Client: The target is a bacterial DUF1330 domain-containing protein: MMSGYVIFNIKITNPENYKEYIEKVKPVAEKFGAEYIVRGGEFELIEGNWEHPRTIVIKFPSYEKAQEWYNSEEYKPIKKIRLDNAISNGIIIKGE

The starting design is a 64-residue minibinder: QNMSPEEKRREGDKILRRLEKALKGYKPSKEDAQELIQIGMEQMREYGPEMQRKFEKFVKEYLS

Where do they meet?

Consultant: The binder's first helix lies against target Pro15 and Glu16, and the loop after it reaches target Lys19. Its second helix crosses target Ile12, Tyr18 and Ile22, along with a more polar area around target Arg39, Gly40, Gly41 and Arg54. All structures and outcomes here are computed predictions, plausible but unverified by measurement.

Client: What happens to binding when the binder changes isoleucine 15 to tyrosine?

Consultant: It likely goes up, and this variant becomes the incumbent, the best design so far and the base for further substitutions. Binder Ile15 has no stable contact, whereas Tyr15 rests against target Ile12 and Pro15 and hydrogen-bonds to the Ile12 backbone. Its long, hydroxyl-tipped side chain seems to outweigh the contacts lost by binder Tyr26 and Gln43.

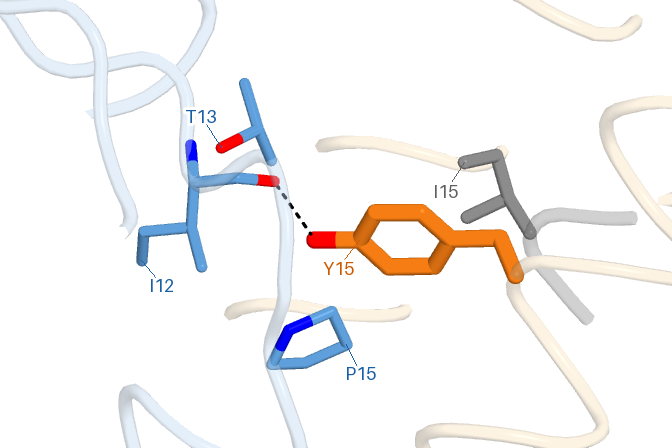
Isoleucine 15 to tyrosine near target Ile12, Thr13 and Pro15, with the old side chain gray, the new one orange and target residues blue. In every panel, a dashed line is a polar contact in that particular model; only those that persist from model to model count as bonds in the text.

Client: Are proline 28 to alanine, glutamine 38 to valine, glutamate 42 to alanine and glutamine 43 to arginine likely to make the binder stickier?

Consultant: No, it is predicted to be far less sticky, with no reliable placement on the target. In the incumbent, Gln38 hydrogen-bonds to target Arg54 and Glu42 forms a salt bridge with it. Valine and alanine side chains can do neither, which may contribute.

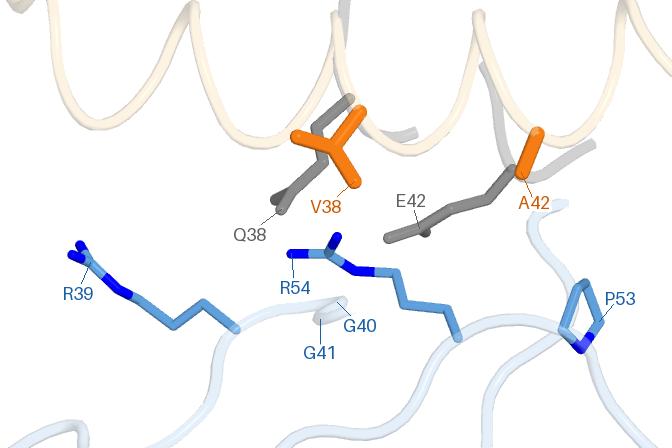
Glutamate 42 to alanine and glutamine 38 to valine near target Arg39, Gly41 and Arg54.

Client: With leucine 36 to valine and glutamate 42 to threonine, does the binder retain less affinity than the incumbent?

Consultant: Yes, it is predicted to retain less. Binder Val36 only grazes target Ile22, where leucine fits snugly. Binder Thr42 still touches target Pro53 but loses the bonds to target Arg54 and Gly41. Both replacements may be too short, and threonine also lacks the charge.

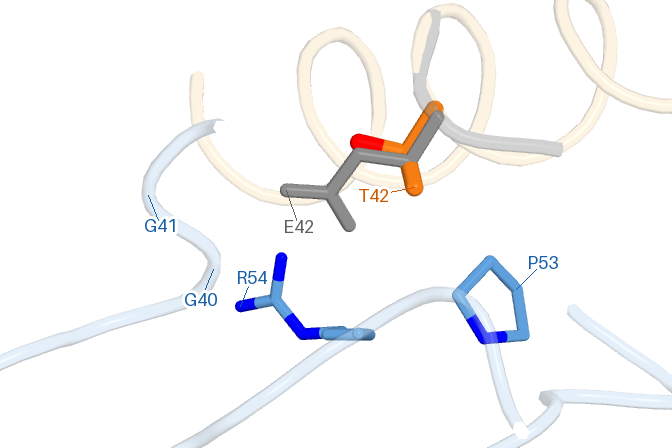
Glutamate 42 to threonine beside target Gly41, Pro53 and Arg54.

Client: Do tyrosine 15 to glutamine and alanine 22 to glutamine leave binding intact?

Consultant: No, they severely impair predicted binding, leaving no trustworthy complex to inspect. Removing the ring that covers target Ile12 and Pro15 could be responsible, as could enlarging binder Ala22 beside the target's helix.

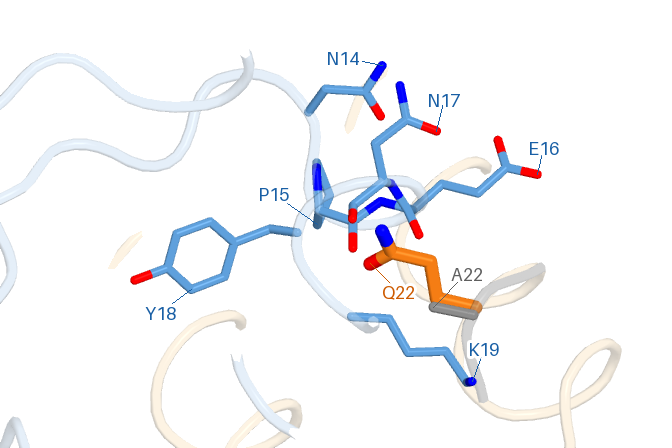
Alanine 22 to glutamine, overlaid on the incumbent's pose, near target Pro15, Glu16 and Lys19.

Client: Would tyrosine 15 to glutamate, arginine 18 to leucine, isoleucine 39 to leucine and glutamine 43 to serine be a gain or a loss?

Consultant: A large predicted loss, and the binder's position becomes uncertain. This round removes the tyrosine ring and reshapes binder Ile39, which nestles against target Ile12, Tyr18 and Arg54. No single substitution can be blamed.

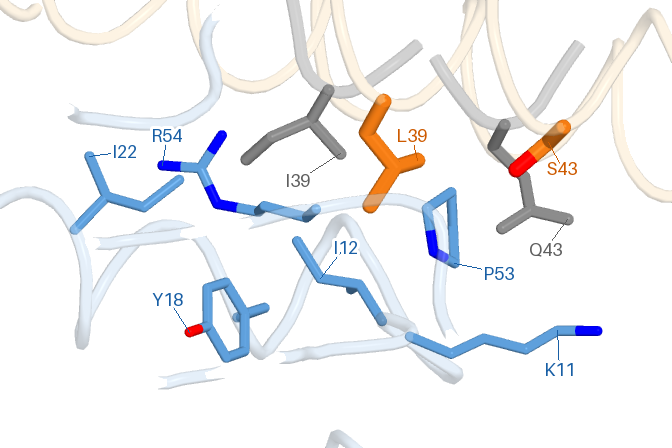
Isoleucine 39 to leucine and glutamine 43 to serine near target Ile12, Tyr18 and Arg54.

Client: Do arginine 18 to tryptophan and lysine 21 to tyrosine weaken or strengthen binding?

Consultant: They are expected to weaken it greatly, and no dependable arrangement emerges. The incumbent's Arg18 and Lys21 lie against target Pro15 and Glu16. Bulky rings may fit there less readily than flexible chains, and positive charge near Glu16 is lost.

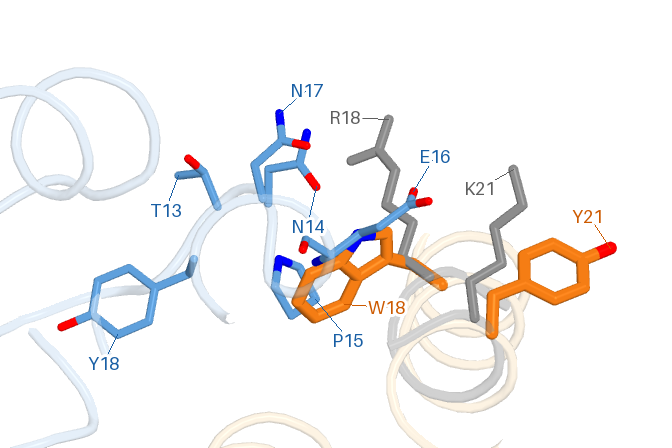
Arginine 18 to tryptophan and lysine 21 to tyrosine, overlaid on the incumbent's pose, near target Pro15 and Glu16.

Client: What happens to binding with leucine 19 to phenylalanine?

Consultant: It likely stays put, so the incumbent keeps leucine. Either side chain touches target Pro15, suggesting that extra hydrophobic bulk adds little. New contacts from binder Ala22 and Tyr26 bring no evident benefit.

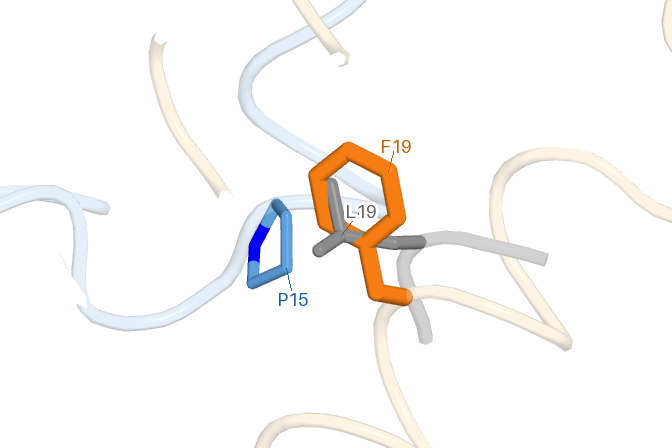
Leucine 19 to phenylalanine beside target Pro15.

Client: Are arginine 18 to valine, glutamate 31 to tryptophan, aspartate 32 to histidine and glutamate 42 to arginine likely to make it stickier?

Consultant: No, it is modelled as less sticky. Binder Arg42 pairs with the target's own Glu42, but the salt bridge to target Arg54 disappears. Binder Trp31 lies against target Ile22 and Arg39, giving up salt bridges to target Lys26 and Arg39. The new contacts apparently fail to compensate.

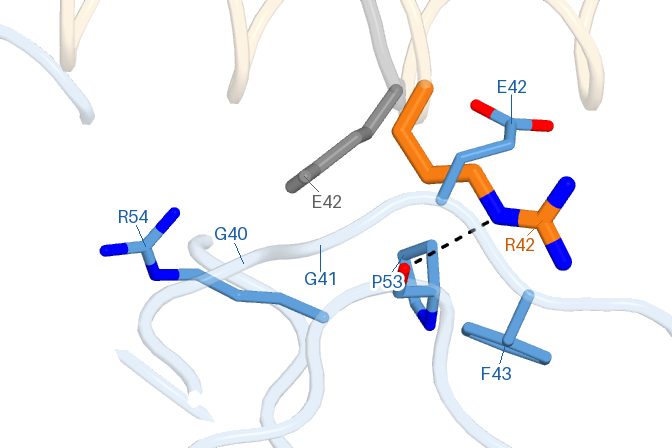
Glutamate 42 to arginine near target Glu42, Phe43, Pro53 and Arg54.

Client: With arginine 18 to methionine and tyrosine 26 to lysine, does the binder retain less affinity?

Consultant: No, it is predicted to hold far more, and both substitutions enter the incumbent. Binder Met18 trades arginine's hydrogen bond to the target Thr13 backbone for contact with target Asn14, while staying on Pro15. Binder Lys26 makes a backbone hydrogen bond to target Lys19, which tyrosine simply leans on. A flexible, uncharged chain at 18 and a better-seated loop may both help, but their effects cannot be separated.

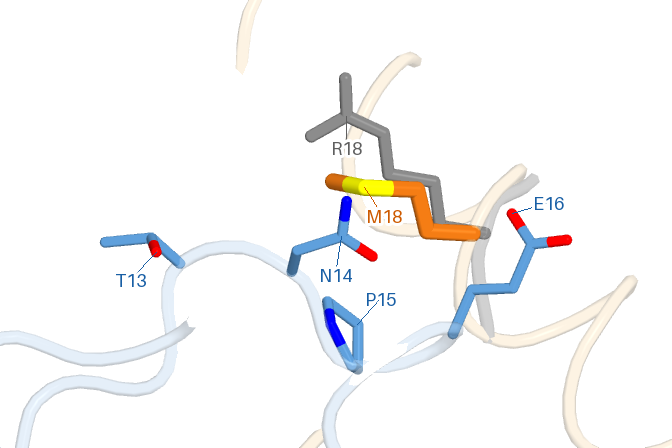
Arginine 18 to methionine near target Thr13, Asn14 and Pro15.

Client: Do methionine 18 to glutamate, glutamine 38 to serine, isoleucine 39 to methionine and glutamate 42 to phenylalanine leave binding intact?

Consultant: No, computed binding is badly impaired, with no credible docking. Binder Gln38, Ile39 and Glu42 all meet target Arg54, so replacing them together plausibly dismantles that cluster. Binder Glu18 might also repel target Glu16.

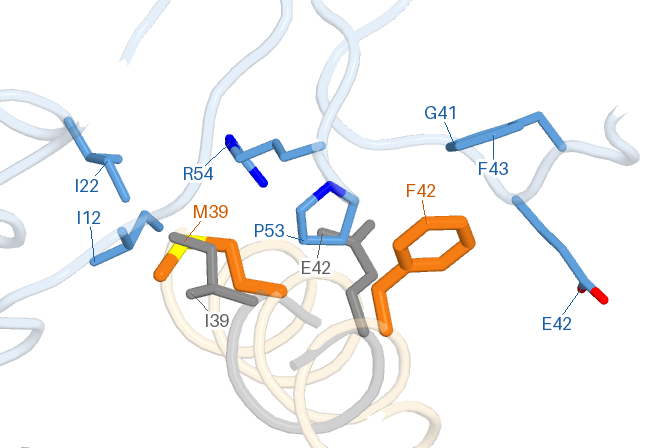
Isoleucine 39 to methionine and glutamate 42 to phenylalanine near target Ile12, Gly41 and Arg54.

Client: Would lysine 26 to glutamate, glutamate 31 to isoleucine, glutamate 35 to alanine and glutamate 42 to glutamine be a gain or a loss?

Consultant: A heavy predicted loss, with the new contacts unresolved. The incumbent's glutamates form salt bridges with target Lys26, Arg39 and Arg54. Neutralizing them probably removes much of the attraction to this basic surface.

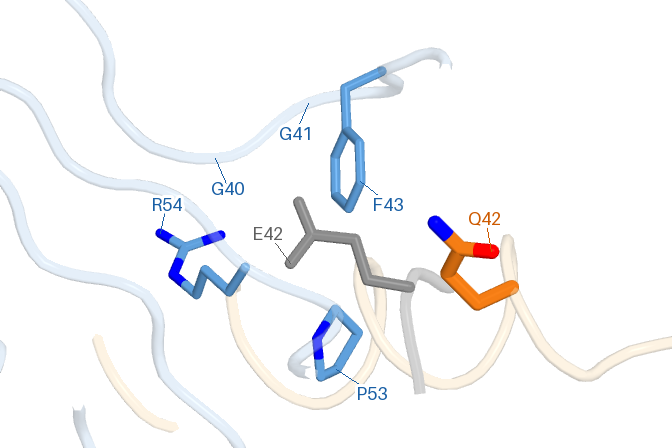
Glutamate 42 to glutamine, overlaid on the incumbent's pose, near target Gly41 and Arg54.

Client: Do tyrosine 15 to glutamine, lysine 27 to arginine, aspartate 32 to glutamine and glutamine 43 to glutamate weaken or strengthen binding?

Consultant: They weaken it sharply in the prediction. Binder Gln15 preserves the hydrogen bond to target Ile12 but loses the ring's packing against Ile12, Thr13 and Pro15. Binder Gln32 and Glu43 add bonds to the target backbone, while binder Glu31 loses its bridge to target Lys26. Hydrogen bonds alone may be a poor replacement for the ring.

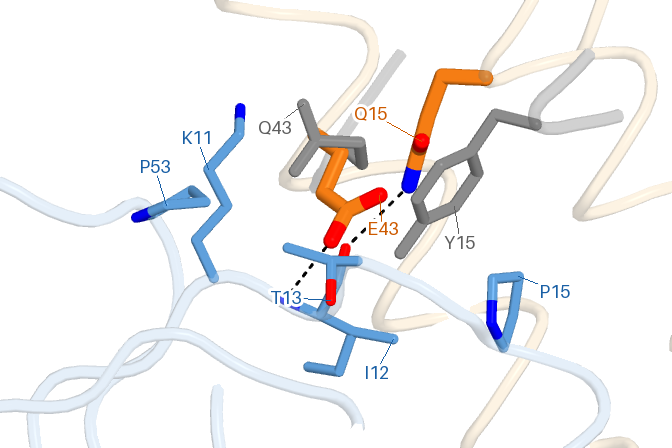
Tyrosine 15 to glutamine and glutamine 43 to glutamate near target Ile12, Thr13 and Pro15.

Client: What happens to binding with tyrosine 15 to threonine, lysine 26 to glutamate, leucine 36 to alanine and glutamate 42 to lysine?

Consultant: It is expected to fall steeply, and the binder finds no convincing position. Smaller residues at binder positions 15 and 36 presumably sacrifice packing against target Pro15 and Ile22, while binder Lys42 would bring a like charge toward target Arg54.

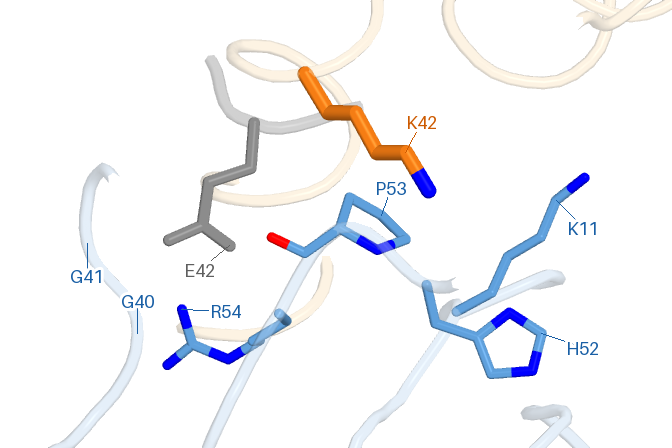
Glutamate 42 to lysine, overlaid on the incumbent's pose, near target Gly41, Pro53 and Arg54.

Client: Are leucine 19 to valine, lysine 21 to arginine, aspartate 32 to valine and glutamate 35 to aspartate likely to make it stickier?

Consultant: Yes, it is predicted to be stickier, and all four join the incumbent. Binder Val32 sits against target Ile22 and Glu23, probably relieving repulsion between the old aspartate and Glu23. Binder Arg21 adds a salt bridge to target Glu16, and binder Val19 still touches target Pro15. Binder Asp35 keeps the bridge to target Arg39 but drops the one to Arg54. The credit belongs to the set.

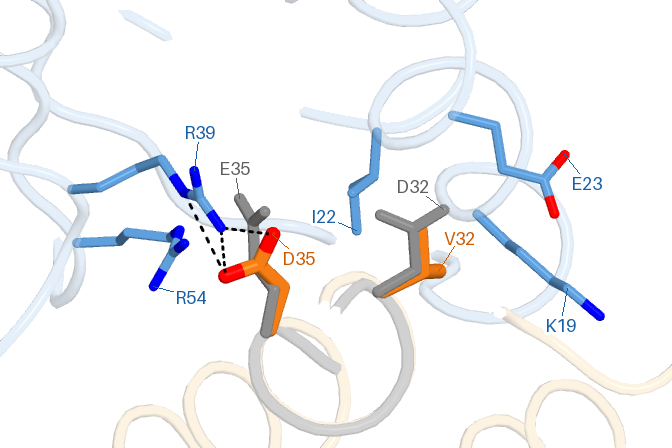
Glutamate 35 to aspartate and aspartate 32 to valine near target Ile22, Glu23, Arg39 and Arg54.

Client: With alanine 22 to glutamine and glutamate 42 to asparagine, does the binder retain less affinity?

Consultant: Yes, far less by prediction. Binder Asn42 loses the bonds to target Arg54 and Gly41. Binder Gln22 gains a hydrogen bond to the target Pro15 backbone, but binder Tyr15 parts from target Ile12, hinting that the larger residue shifts the first helix.

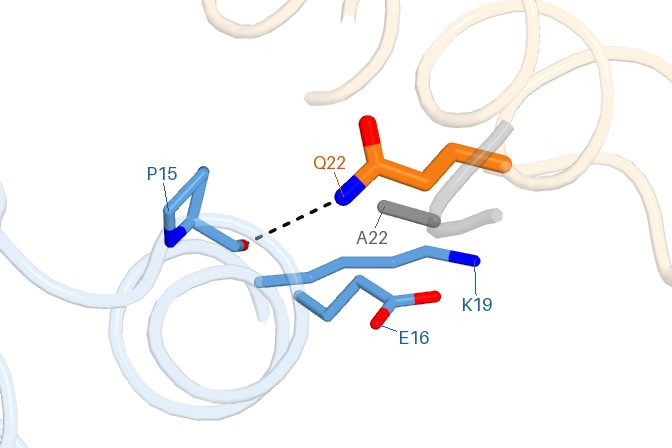
Alanine 22 to glutamine beside target Pro15, Glu16 and Lys19.

Client: Do tyrosine 15 to phenylalanine, methionine 18 to histidine, arginine 21 to lysine and aspartate 35 to glutamine leave binding intact?

Consultant: No, modelled binding suffers greatly. Binder Phe15 keeps its packing but lacks the hydroxyl that bonds to target Ile12. Binder Lys21 and Gln35 lose the salt bridges to target Glu16 and Arg39. New hydrogen bonds, including binder His18 to target Glu16 and binder Gln35 to target Arg54, seem insufficient.

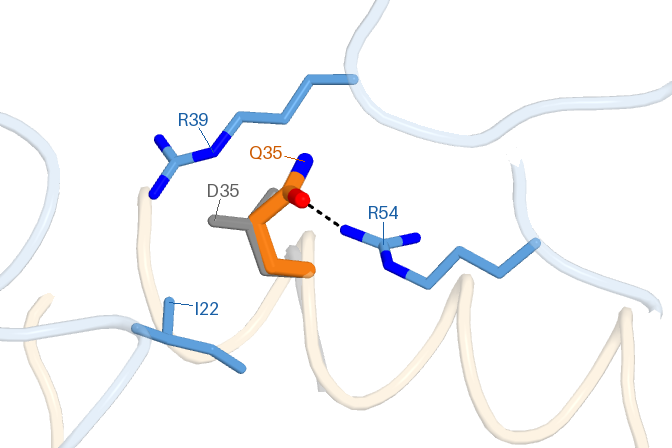
Aspartate 35 to glutamine beside target Ile22, Arg39 and Arg54.

Client: Would alanine 22 to leucine and glutamate 42 to aspartate be a gain or a loss?

Consultant: A large predicted loss. Binder Asp42 preserves the bonds to target Gly41 and Arg54, so those contacts do not explain it. Binder Leu22 spreads across target Pro15, Glu16 and Lys19, while binder Tyr15, Met18 and Val19 each lose some earlier packing. Crowding at 22 is a reasonable inference, though the shorter acid may matter too.

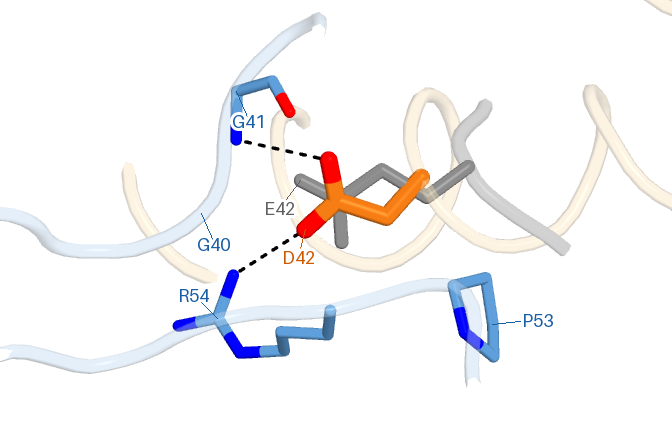
Glutamate 42 to aspartate beside target Gly40, Gly41 and Arg54.

Client: Which design comes out best overall?

Consultant: The incumbent carrying Tyr15, Met18, Val19, Arg21, Lys26, Val32 and Asp35. Its interface is confidently modelled, and its predicted binding is far better than the starting design's. Its sequence is: QNMSPEEKRREGDKYLRMVERALKGKKPSKEVAQDLIQIGMEQMREYGPEMQRKFEKFVKEYLS

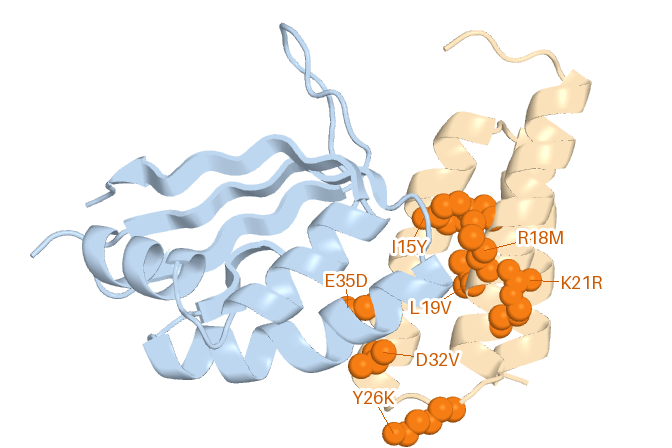
The whole final complex, with the target pale blue, the binder pale orange and side chains that differ from the start as orange spheres.

Client: What does this target want from a binder?

Consultant: On the binder's first helix, the predictions favor tyrosine at 15, which both covers target Ile12 and Pro15 and bonds to the backbone. They also favor methionine at 18, a hydrophobic residue at 19, arginine at 21 facing target Glu16, and a small alanine at 22. In the loop, they favor lysine at 26, whose backbone bonds to target Lys19.

On the second helix, they favor hydrophobic residues at 32, 36 and 39 over target Ile22, Tyr18 and Ile12. Around these belong acids at 31 and 35 for target Arg39, and glutamine at 38 with glutamate at 42 for target Arg54.

The predictions argue against replacing binder Tyr15 or Glu42, enlarging binder Ala22, or placing an acid beside target Glu23. Only positions 15 and 19 are ever changed alone, so the other preferences are inferred from contacts and combined substitutions.